Designing an antibody against a HicA toxin

The target is a bacterial addiction module toxin of the HicA family. Its site centres on a helix carrying Arg10, Glu14 and Ala15, flanked by strand residues Glu18 and Arg31 and loop residues Ile34, Leu60 and Pro61.

Target sequence: MAGYLRELKRLLTEAGCEYIRPGKGDHEIWRSPISNRHFTVDSGTKSRHTANETLKQAGLPKAF

The binder is an antibody Fv, numbered sequentially along each chain. Its residues are marked heavy-chain or light-chain; unmarked residues are the target's.

Starting design: VH: EVQLVESGGGVVQPGGSLRLSCAASGFNFDHRGMSWIRQAPGKGLEWVSGIYLNDWLKYYRDSVKGRFTISRDNSRKTLYLQMNSLRAEDTAVYYCARLYFPFLDEDEPSYWGQGTTVTVSS VL: DIVMTQTPLSLPVTPGEPASISCRSNQDVRSSSGNTYLEWYLQKPGQSPRLLIYKVSNRASGVPDRFSGSGAGTDFTLRISRVEAEDVGVYYCMQRHGLTFTFGQGTKVDIK

Predicted structure:
């Protein structure tokens, strides 16, 4: 029932990832010190696949 | 209430090994990164190692890389530090700590255990 | 590598008077987002360290308001507005960059 966004942000934050700025629509731009990439966090993260894809872009393992 | 209790310290000869344990309670251990910090007699604090995202991310200070291994057992709520090839300069009190990480909607201050003493001497 | 340098290393104080401790880094410790993860700890004699201040200026729960933190960039300060006898101990600054941490060498605060 709970969405994935809160737990996704907790995991990203534990890995040292940080919010940088707003993106298009309801998206946020984050940066990972692991992958050295900027990546998008969708504010409507509703699926396990989308949450795990975000972790992958951050250079992190699946968690969902 | 948060508790962190270290054990496994002792006296060992140079080149020897010890395994430290840190029993955790009072918080969601499975969801928190953990660290080991040490303090040599009469000296300051020194971060040794951290483990994050369960056991996916492990970091070490340079002087212990290849000799020390951090690990955890979430079913036992226990953090470990395997210390091999011990040297005299590893003599210290070793603290288990849950260091501060910011989270949405929460203020979770750091917590430290009481420490366990490791002495490396011939 | 980030090095945190505290001054002074020893600080004799008189109860009721203010005290200040400086912590300086050899490089900017701001994260990519502009946050500064700079903390202050007190280790009282015979005890493990306790958090006083996080993110430069935020007091941890239960810390008296006589403790305050400030600073930016490479220069940070812990102030005690009116020192009390229970404030004796060694004060450490600590920074986080990524997933590693660095302590200053400590400042011993003691009653004159």
């Amino acid at each position: 029932m709970a969405g994935y966004l809160r737990e996704l942000k907790r995991l990203l934050t534990e890995a040292g990832c940080e919010y940088i700025r707003p993106g298009k629509g309801d998206h946020e731009i984050w940066r990972s010190p692991i992958s050295n990439r900027h990546f998008t966090v969708d504010s409507g993260t509703k699926s396990r696949h989308t949450a795990n894809e975000t972790l992958k872009q951050a250079g992190l393992p699946k968690a969902f | 209430e948060v508790q962190l209790v270290e054990s496994g310290g002792g006296v060992v000869q140079p080149g020897g090994s010890l395994r430290l344990s840190c029993a955790a309670s009072g918080f969601n251990f499975d969801h928190r990164g953990m660290s080991w910090i040490r303090q040599a007699p009469g000296k300051g604090l020194e971060w040794v190692s951290g483990i994050y995202l369960n056991d996916w991310l492990k970091y070490y200070r340079d002087s212990v890389k290849g000799r020390f291994t951090i690990s955890r057992d979430n079913s036992r709520k226990t953090l470990y530090l395997q210390m091999n090839s011990l040297r005299a300069e590893d003599t210290a009190v070793y603290y288990c700590a849950r260091l501060y990480f910011p989270f949405l909607d929460e203020d979770e201050p750091s917590y430290w255990g009481q420490g366990t003493t490791v002495t490396v001497s011939s | 590598d980030i090095v945190m340098t505290q001054t002074p290393l020893s600080l004799p104080v008189t109860p009721g008077e203010p005290a200040s401790i400086s912590c300086r880094s050899n490089q900017d410790v701001r994260s990519s987002s502009g946050n500064t993860y700079l903390e202050w700890y007190l280790q009282k004699p015979g005890q493990s360290p306790r958090l006083l201040i996080y993110k430069v200026s935020n007091r941890a729960s239960g810390v008296p308001d006589r403790f305050s933190g400030s600073g930016a960039g490479t220069d940070f300060t812990l102030r005690i507005s009116r020192v009390e006898a229970e404030d004796v101990g060694v004060y450490y600054c600590m920074q986080r960059h990524g997933l590693t941490f660095t302590f200053g060498q400590g400042t011993k605060v003691d009653i004159k």

Every structure and binding effect here is computed, not measured. Each design is built from and compared with the incumbent, the best design so far.

1. What follows from heavy-chain F103L in CDR-H3, with light-chain S33K in CDR-L1 and R96N in CDR-L3? Prediction: the design is far inferior by the score. In the incumbent, heavy-chain Phe103 rests against Arg10, light-chain Ser33 hydrogen-bonds to Glu18, and light-chain Arg96 grazes Gly16. The new design has no reliable pose, and no single swap can be blamed.

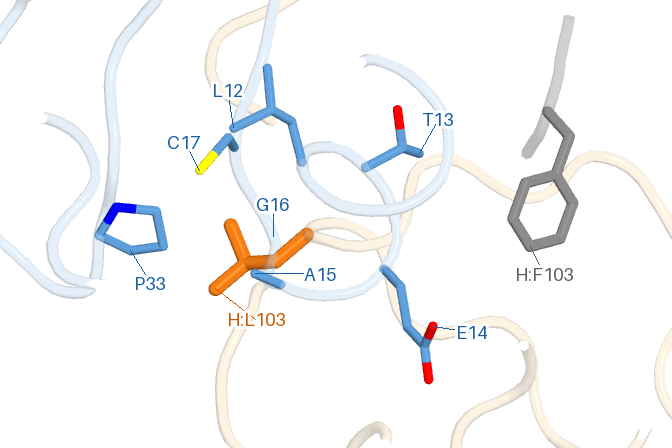
Heavy-chain F103L, laid onto the incumbent's pose near Thr13, Glu14 and Ala15, with the old side chain gray, the new one orange and target residues blue. In every panel, a dashed line is a polar contact in that particular model; the description keeps to bonds found in a majority of the models.

2. How do heavy-chain W56M in CDR-H2 and F101Y and L104E in CDR-H3 fare together? Prediction: the modelled interaction gets weaker. The original side chains lie against Pro61, Glu14 and Lys9, respectively. The swaps remove a ring, add a hydroxyl and introduce a charge, but the placement is too uncertain to show which matters.

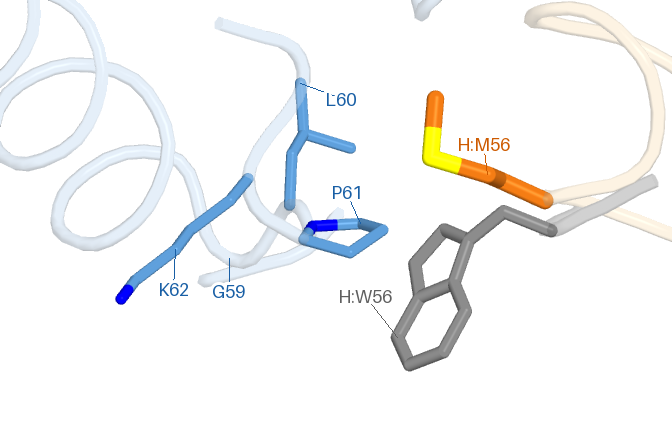
Heavy-chain W56M beside Leu60 and Pro61.

3. What does heavy-chain S110D do in CDR-H3? Prediction: the modelled interaction gets much weaker. Heavy-chain Ser110 has no steady hold on the target, and the aspartate version cannot be placed with confidence. Contacts do not explain this; the added charge might disturb the already acidic loop.

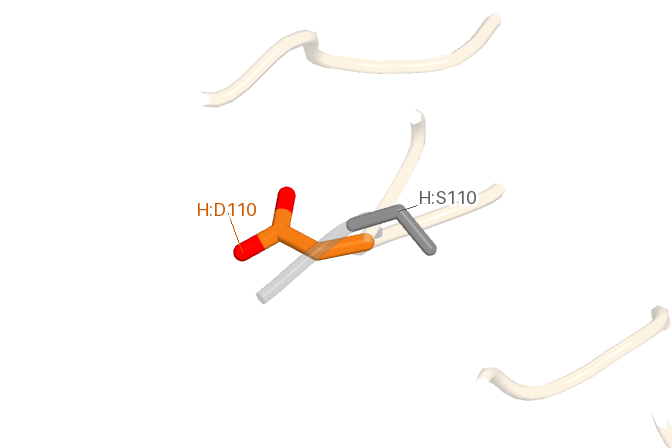
Heavy-chain S110D, laid onto the incumbent's pose, with no target residue near enough to draw.

4. What about heavy-chain L53E in CDR-H2? Prediction: by the score, it is far inferior. Heavy-chain Leu53 nestles among Leu11, Glu14, Ala15 and Leu60, with a backbone hydrogen bond to Glu14. No dependable pose emerges with glutamate, whose charge probably suits neither the greasy patch nor the acid beside it.

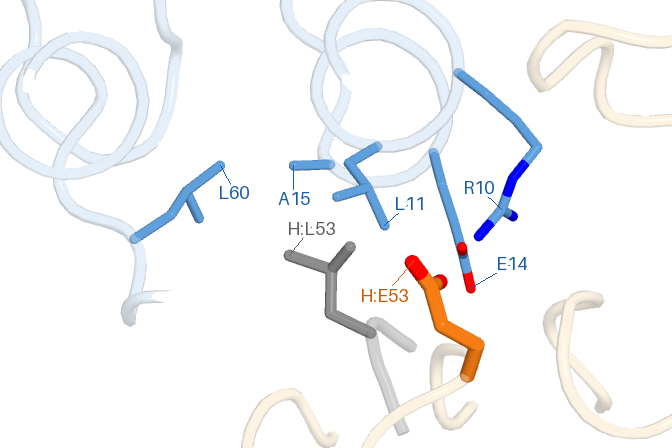
Heavy-chain L53E, laid onto the incumbent's pose among Leu11, Glu14, Ala15 and Leu60.

5. Where do heavy-chain L57Y in CDR-H2, heavy-chain P102Y in CDR-H3 and light-chain S33E lead? Prediction: to a much weaker modelled interaction, with no trustworthy pose. Heavy-chain Leu57 normally covers Ala15 and Ile34, while heavy-chain Pro102 brushes Thr13. The tyrosines may crowd these spots, or the new glutamate may repel Glu18, the hydrogen-bond partner of light-chain Ser33.

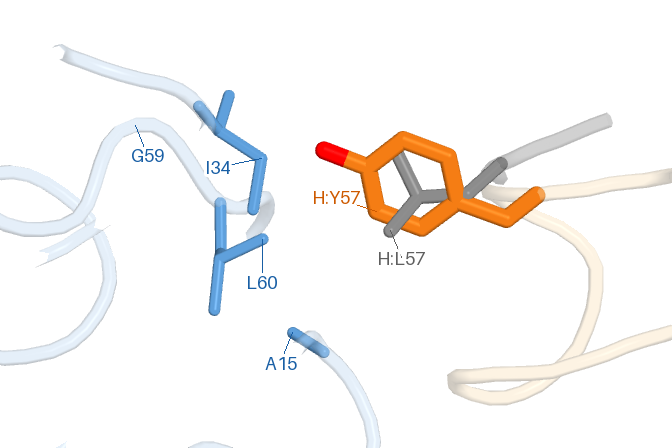
Heavy-chain L57Y beside Ala15, Ile34 and Leu60.

6. What comes of heavy-chain W56F, heavy-chain D107T in CDR-H3 and light-chain S32E in CDR-L1? Prediction: the design is superior by the score and becomes the incumbent. Light-chain Ser32 hydrogen-bonds to Arg31; Glu32 in its place forms a salt bridge there, hydrogen-bonds to His38 and leans on Ile20. Heavy-chain Phe56 keeps tryptophan's contact with Pro61 and adds Leu60. Heavy-chain position 107 makes no lasting contact either way. Charge pairing and the smaller ring's fit may both help, though neither is isolated.

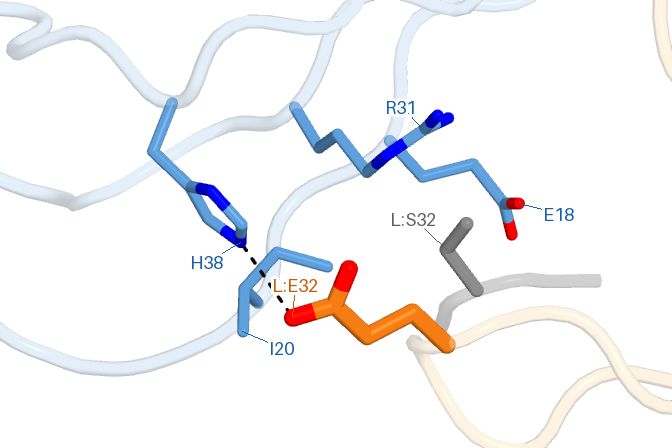
Light-chain S32E with Ile20, Arg31 and His38.

7. How does heavy-chain G33N in CDR-H1 fare with light-chain E32L and S33T? Prediction: the modelled interaction gets much weaker, and the pose is uncertain. Leucine cannot keep the salt bridge to Arg31. Asparagine adds bulk beside Glu14, and threonine adds a branch beside Glu18. Any of these could contribute.

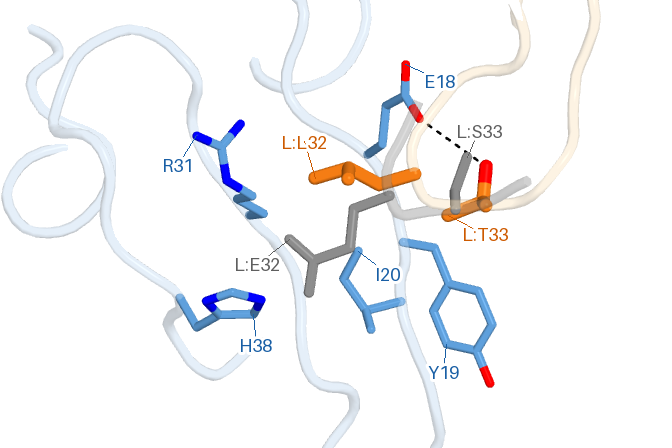
Light-chain E32L and S33T near Glu18, Ile20, Arg31 and His38.

8. What is the effect of light-chain V29L in CDR-L1? Prediction: the design is about level by the score, so the incumbent stays. Neither side chain steadily touches the target, and the loop seems to accept either hydrophobic residue.

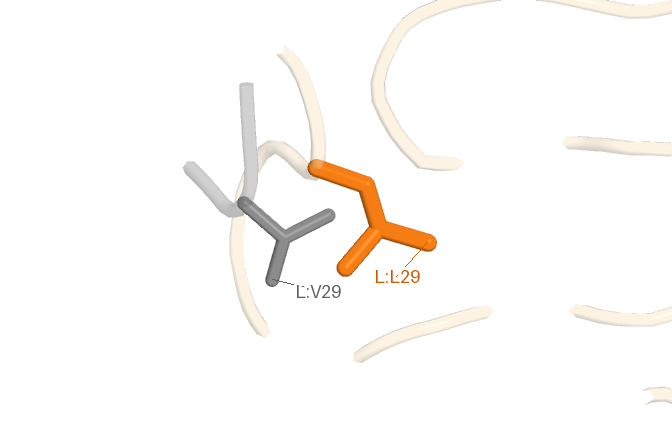
Light-chain V29L, with no target residue near enough to draw.

9. What happens with heavy-chain G33A alone? Prediction: the modelled interaction gets weaker. Glycine and alanine both only graze Glu14, but their neighbours change. Heavy-chain His31 loses its packing on Arg10, and heavy-chain Leu53 loses both packing and its backbone hydrogen bond with Glu14. Even a methyl group seems enough to shift the fit.

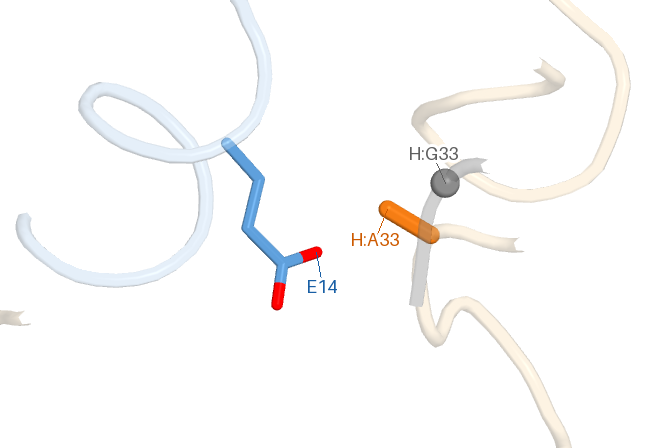
Heavy-chain G33A beside Glu14.

10. And heavy-chain Y52I in CDR-H2? Prediction: it is inferior by the score. Tyrosine just brushes Glu14, whereas isoleucine presses against Glu14 and Ala15. However, the same heavy-chain His31 and Leu53 contacts vanish as in design 9, and heavy-chain Arg32 comes near the like-charged Arg10. The local gain apparently costs more elsewhere.

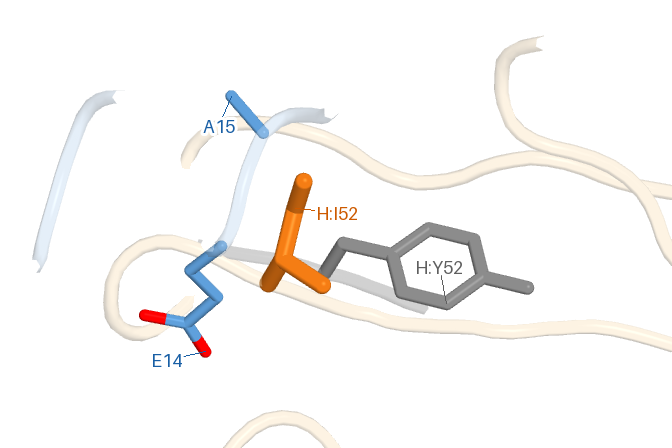
Heavy-chain Y52I beside Glu14 and Ala15.

11. What results from heavy-chain L57T with light-chain G98K and L99D in CDR-L3? Prediction: a design far inferior by the score, with no credible pose. Both leucines touch Ala15 in the incumbent, while light-chain Gly98 has no steady partner. Polar replacements plausibly spoil that nonpolar contact, although the added lysine could also matter.

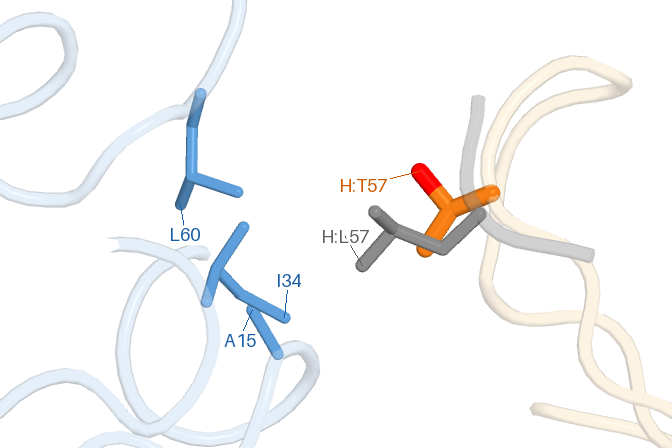
Heavy-chain L57T, laid onto the incumbent's pose near Ala15, Ile34 and Leu60.

12. How does heavy-chain Y52H combine with heavy-chain F103L? Prediction: the modelled interaction is essentially unchanged, and neither swap is kept. Histidine, like tyrosine, offers a flat ring that skims Glu14. Heavy-chain Phe103 lies across Lys9, Arg10 and Thr13, whereas leucine only grazes Thr13 and Glu14. That packing appears dispensable here, unless the histidine compensates.

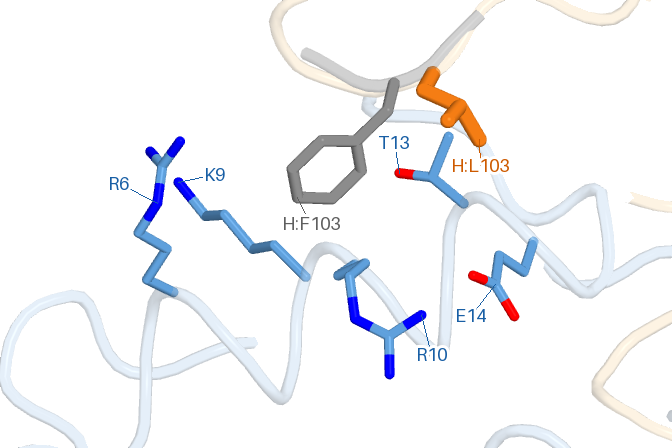
Heavy-chain F103L near Lys9, Arg10, Thr13 and Glu14.

13. What if heavy-chain F101Y comes with heavy-chain L104G? Prediction: the design roughly ties by the score, and the incumbent stands. Tyrosine gives up phenylalanine's packing on Thr13 and Glu14. Heavy-chain Leu104 has no steady contact in this incumbent, and neither does glycine. The contacts leave unexplained why the lost packing costs so little.

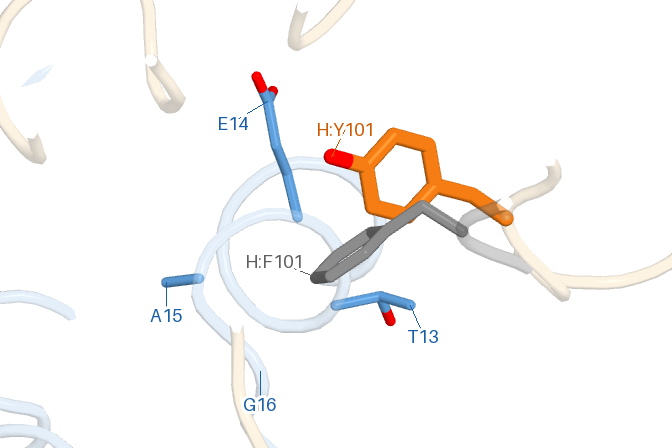
Heavy-chain F101Y near Thr13 and Glu14.

14. What does heavy-chain L53E do in the present incumbent? Prediction: the modelled interaction gets much weaker. Glutamate forms a salt bridge with Arg10 and still touches Leu11, but sits near the like-charged Glu14 and loses leucine's Leu60 contact and backbone hydrogen bond. Heavy-chain Arg32 approaches Arg10, and heavy-chain Tyr52 replaces heavy-chain Leu57 against Ala15. The salt bridge seems poor payment for repulsion and lost hydrophobic fit.

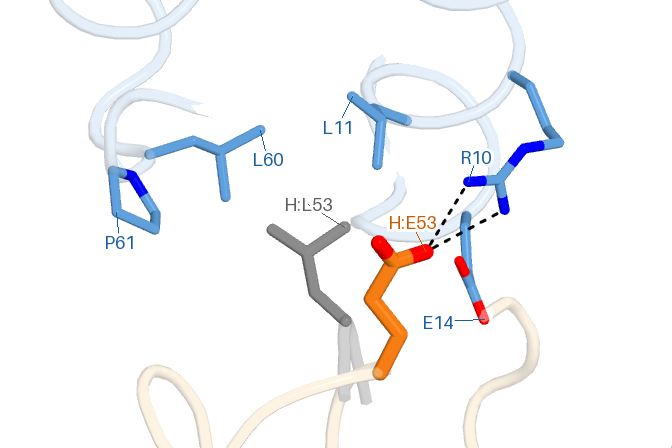
Heavy-chain L53E among Arg10, Leu11, Glu14 and Leu60.

15. How does light-chain S31L in CDR-L1 fare? Prediction: the modelled interaction gets stronger, making this the incumbent. Serine's hydrogen bond to Glu18 gives way to leucine packing against it. Light-chain Arg96 also gains a salt bridge with Glu18, and heavy-chain Pro102 settles on Thr13. Since other polar groups already serve Glu18, nonpolar cover may be worth more than another hydroxyl.

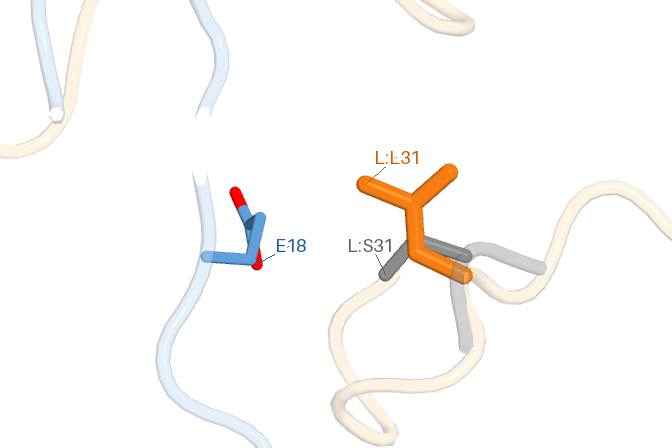
Light-chain S31L beside Glu18.

16. What follows from heavy-chain Y52P with light-chain Y37N in CDR-L1? Prediction: the score marks the design as far inferior, and its pose is unresolved. Light-chain Tyr37 lies against Glu18 and hydrogen-bonds to it, a reach asparagine probably lacks. Proline, replacing the light touch on Glu14, may also distort CDR-H2. The effects cannot be separated.

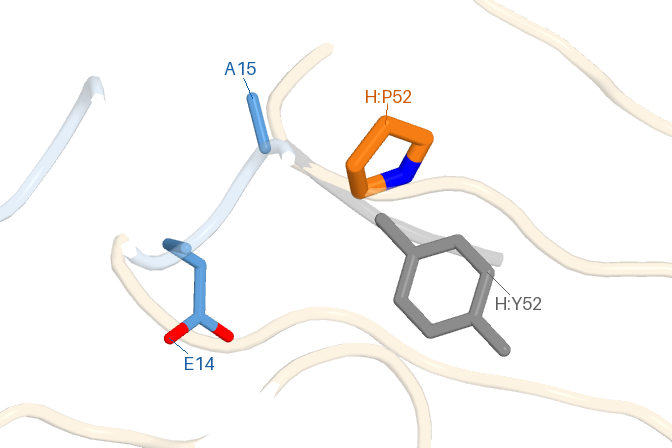
Heavy-chain Y52P near Glu14 and Ala15.

17. What about heavy-chain D30N in CDR-H1 with heavy-chain L104E? Prediction: the design is superior by the score and takes over as incumbent. Heavy-chain Glu104 lies along Arg6 and forms a salt bridge with it, where leucine had no steady partner. Heavy-chain Phe101 gains packing on Arg10 and Thr13, while heavy-chain position 30 has no stable contact before or after. The bridge is a plausible cause, but L104E is never tested alone and also appears in the inferior design 2, so its value may depend on context.

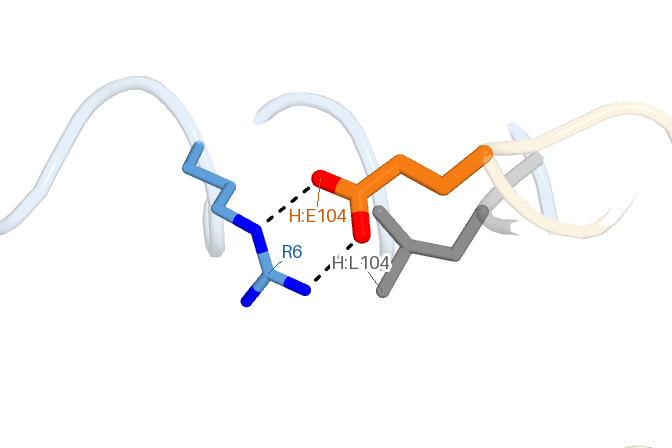
Heavy-chain L104E beside Arg6.

18. What does heavy-chain G33A do in this setting? Prediction: the modelled interaction gets weaker. Alanine keeps glycine's backbone hydrogen bond to Glu14 and adds packing. Heavy-chain Arg32 gains a salt bridge to Glu14, and heavy-chain Tyr52 engages Glu14 and the Leu11 backbone. Yet heavy-chain Leu53 loses its hold on Leu11 and Glu14. As in design 9, unseating that leucine seems the likely cost.

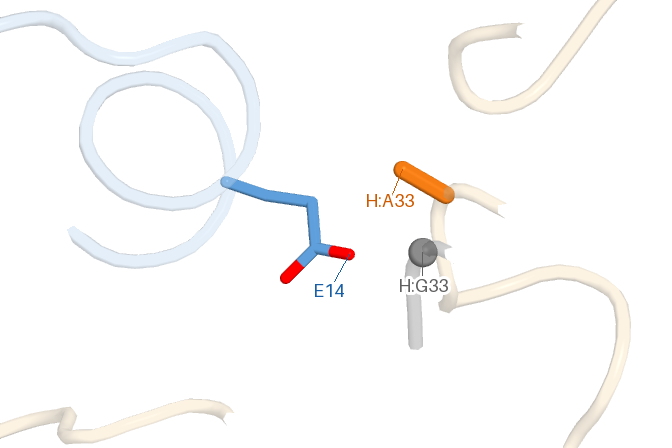
Heavy-chain G33A next to Glu14.

The best overall is design 17, far superior to the start by the score and with a confidently predicted interface. It carries heavy-chain D30N, W56F, L104E and D107T, and light-chain S31L and S32E.

Final design: VH: EVQLVESGGGVVQPGGSLRLSCAASGFNFNHRGMSWIRQAPGKGLEWVSGIYLNDFLKYYRDSVKGRFTISRDNSRKTLYLQMNSLRAEDTAVYYCARLYFPFEDETEPSYWGQGTTVTVSS VL: DIVMTQTPLSLPVTPGEPASISCRSNQDVRLESGNTYLEWYLQKPGQSPRLLIYKVSNRASGVPDRFSGSGAGTDFTLRISRVEAEDVGVYYCMQRHGLTFTFGQGTKVDIK

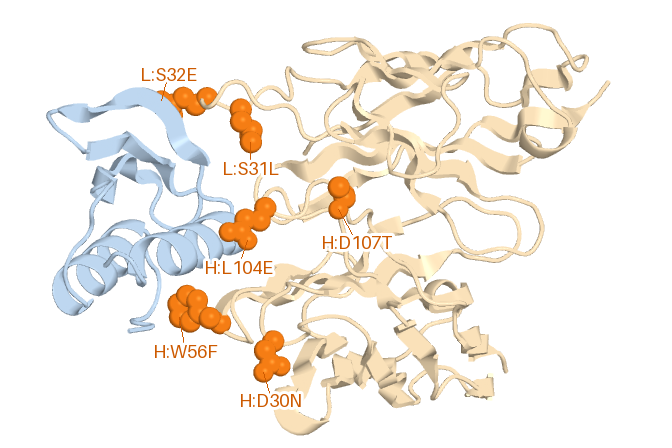
The final complex, with the target pale blue, the binder pale orange and side chains that differ from the start as orange spheres.

What does this target want? At the centre, the predictions favor hydrophobic heavy-chain Leu53 against Leu11, Glu14, Ala15 and Leu60, with glycine at heavy-chain 33 and a flat ring at heavy-chain 52. The best model extends this nonpolar cover with heavy-chain Phe56 over Leu60 and Pro61, and heavy-chain Leu57 and light-chain Leu99 on Ala15. Heavy-chain His31, Phe101, Pro102 and Phe103 line the helix, though the phenylalanines show some tolerance.

Around Glu18, the predictions favor leucine at light-chain 31, backed by hydrogen bonds from light-chain Ser33, Asn35 and Tyr37 and the positive charge of light-chain Arg96. At the edges they favor acids facing arginines, light-chain Glu32 at Arg31 and heavy-chain Glu104 at Arg6, although each arrives with other swaps. They disfavor glutamate at heavy-chain 53, aspartate at heavy-chain 110, added bulk at heavy-chain 33, and new contacts that come at the expense of heavy-chain Leu53's hold on the helix.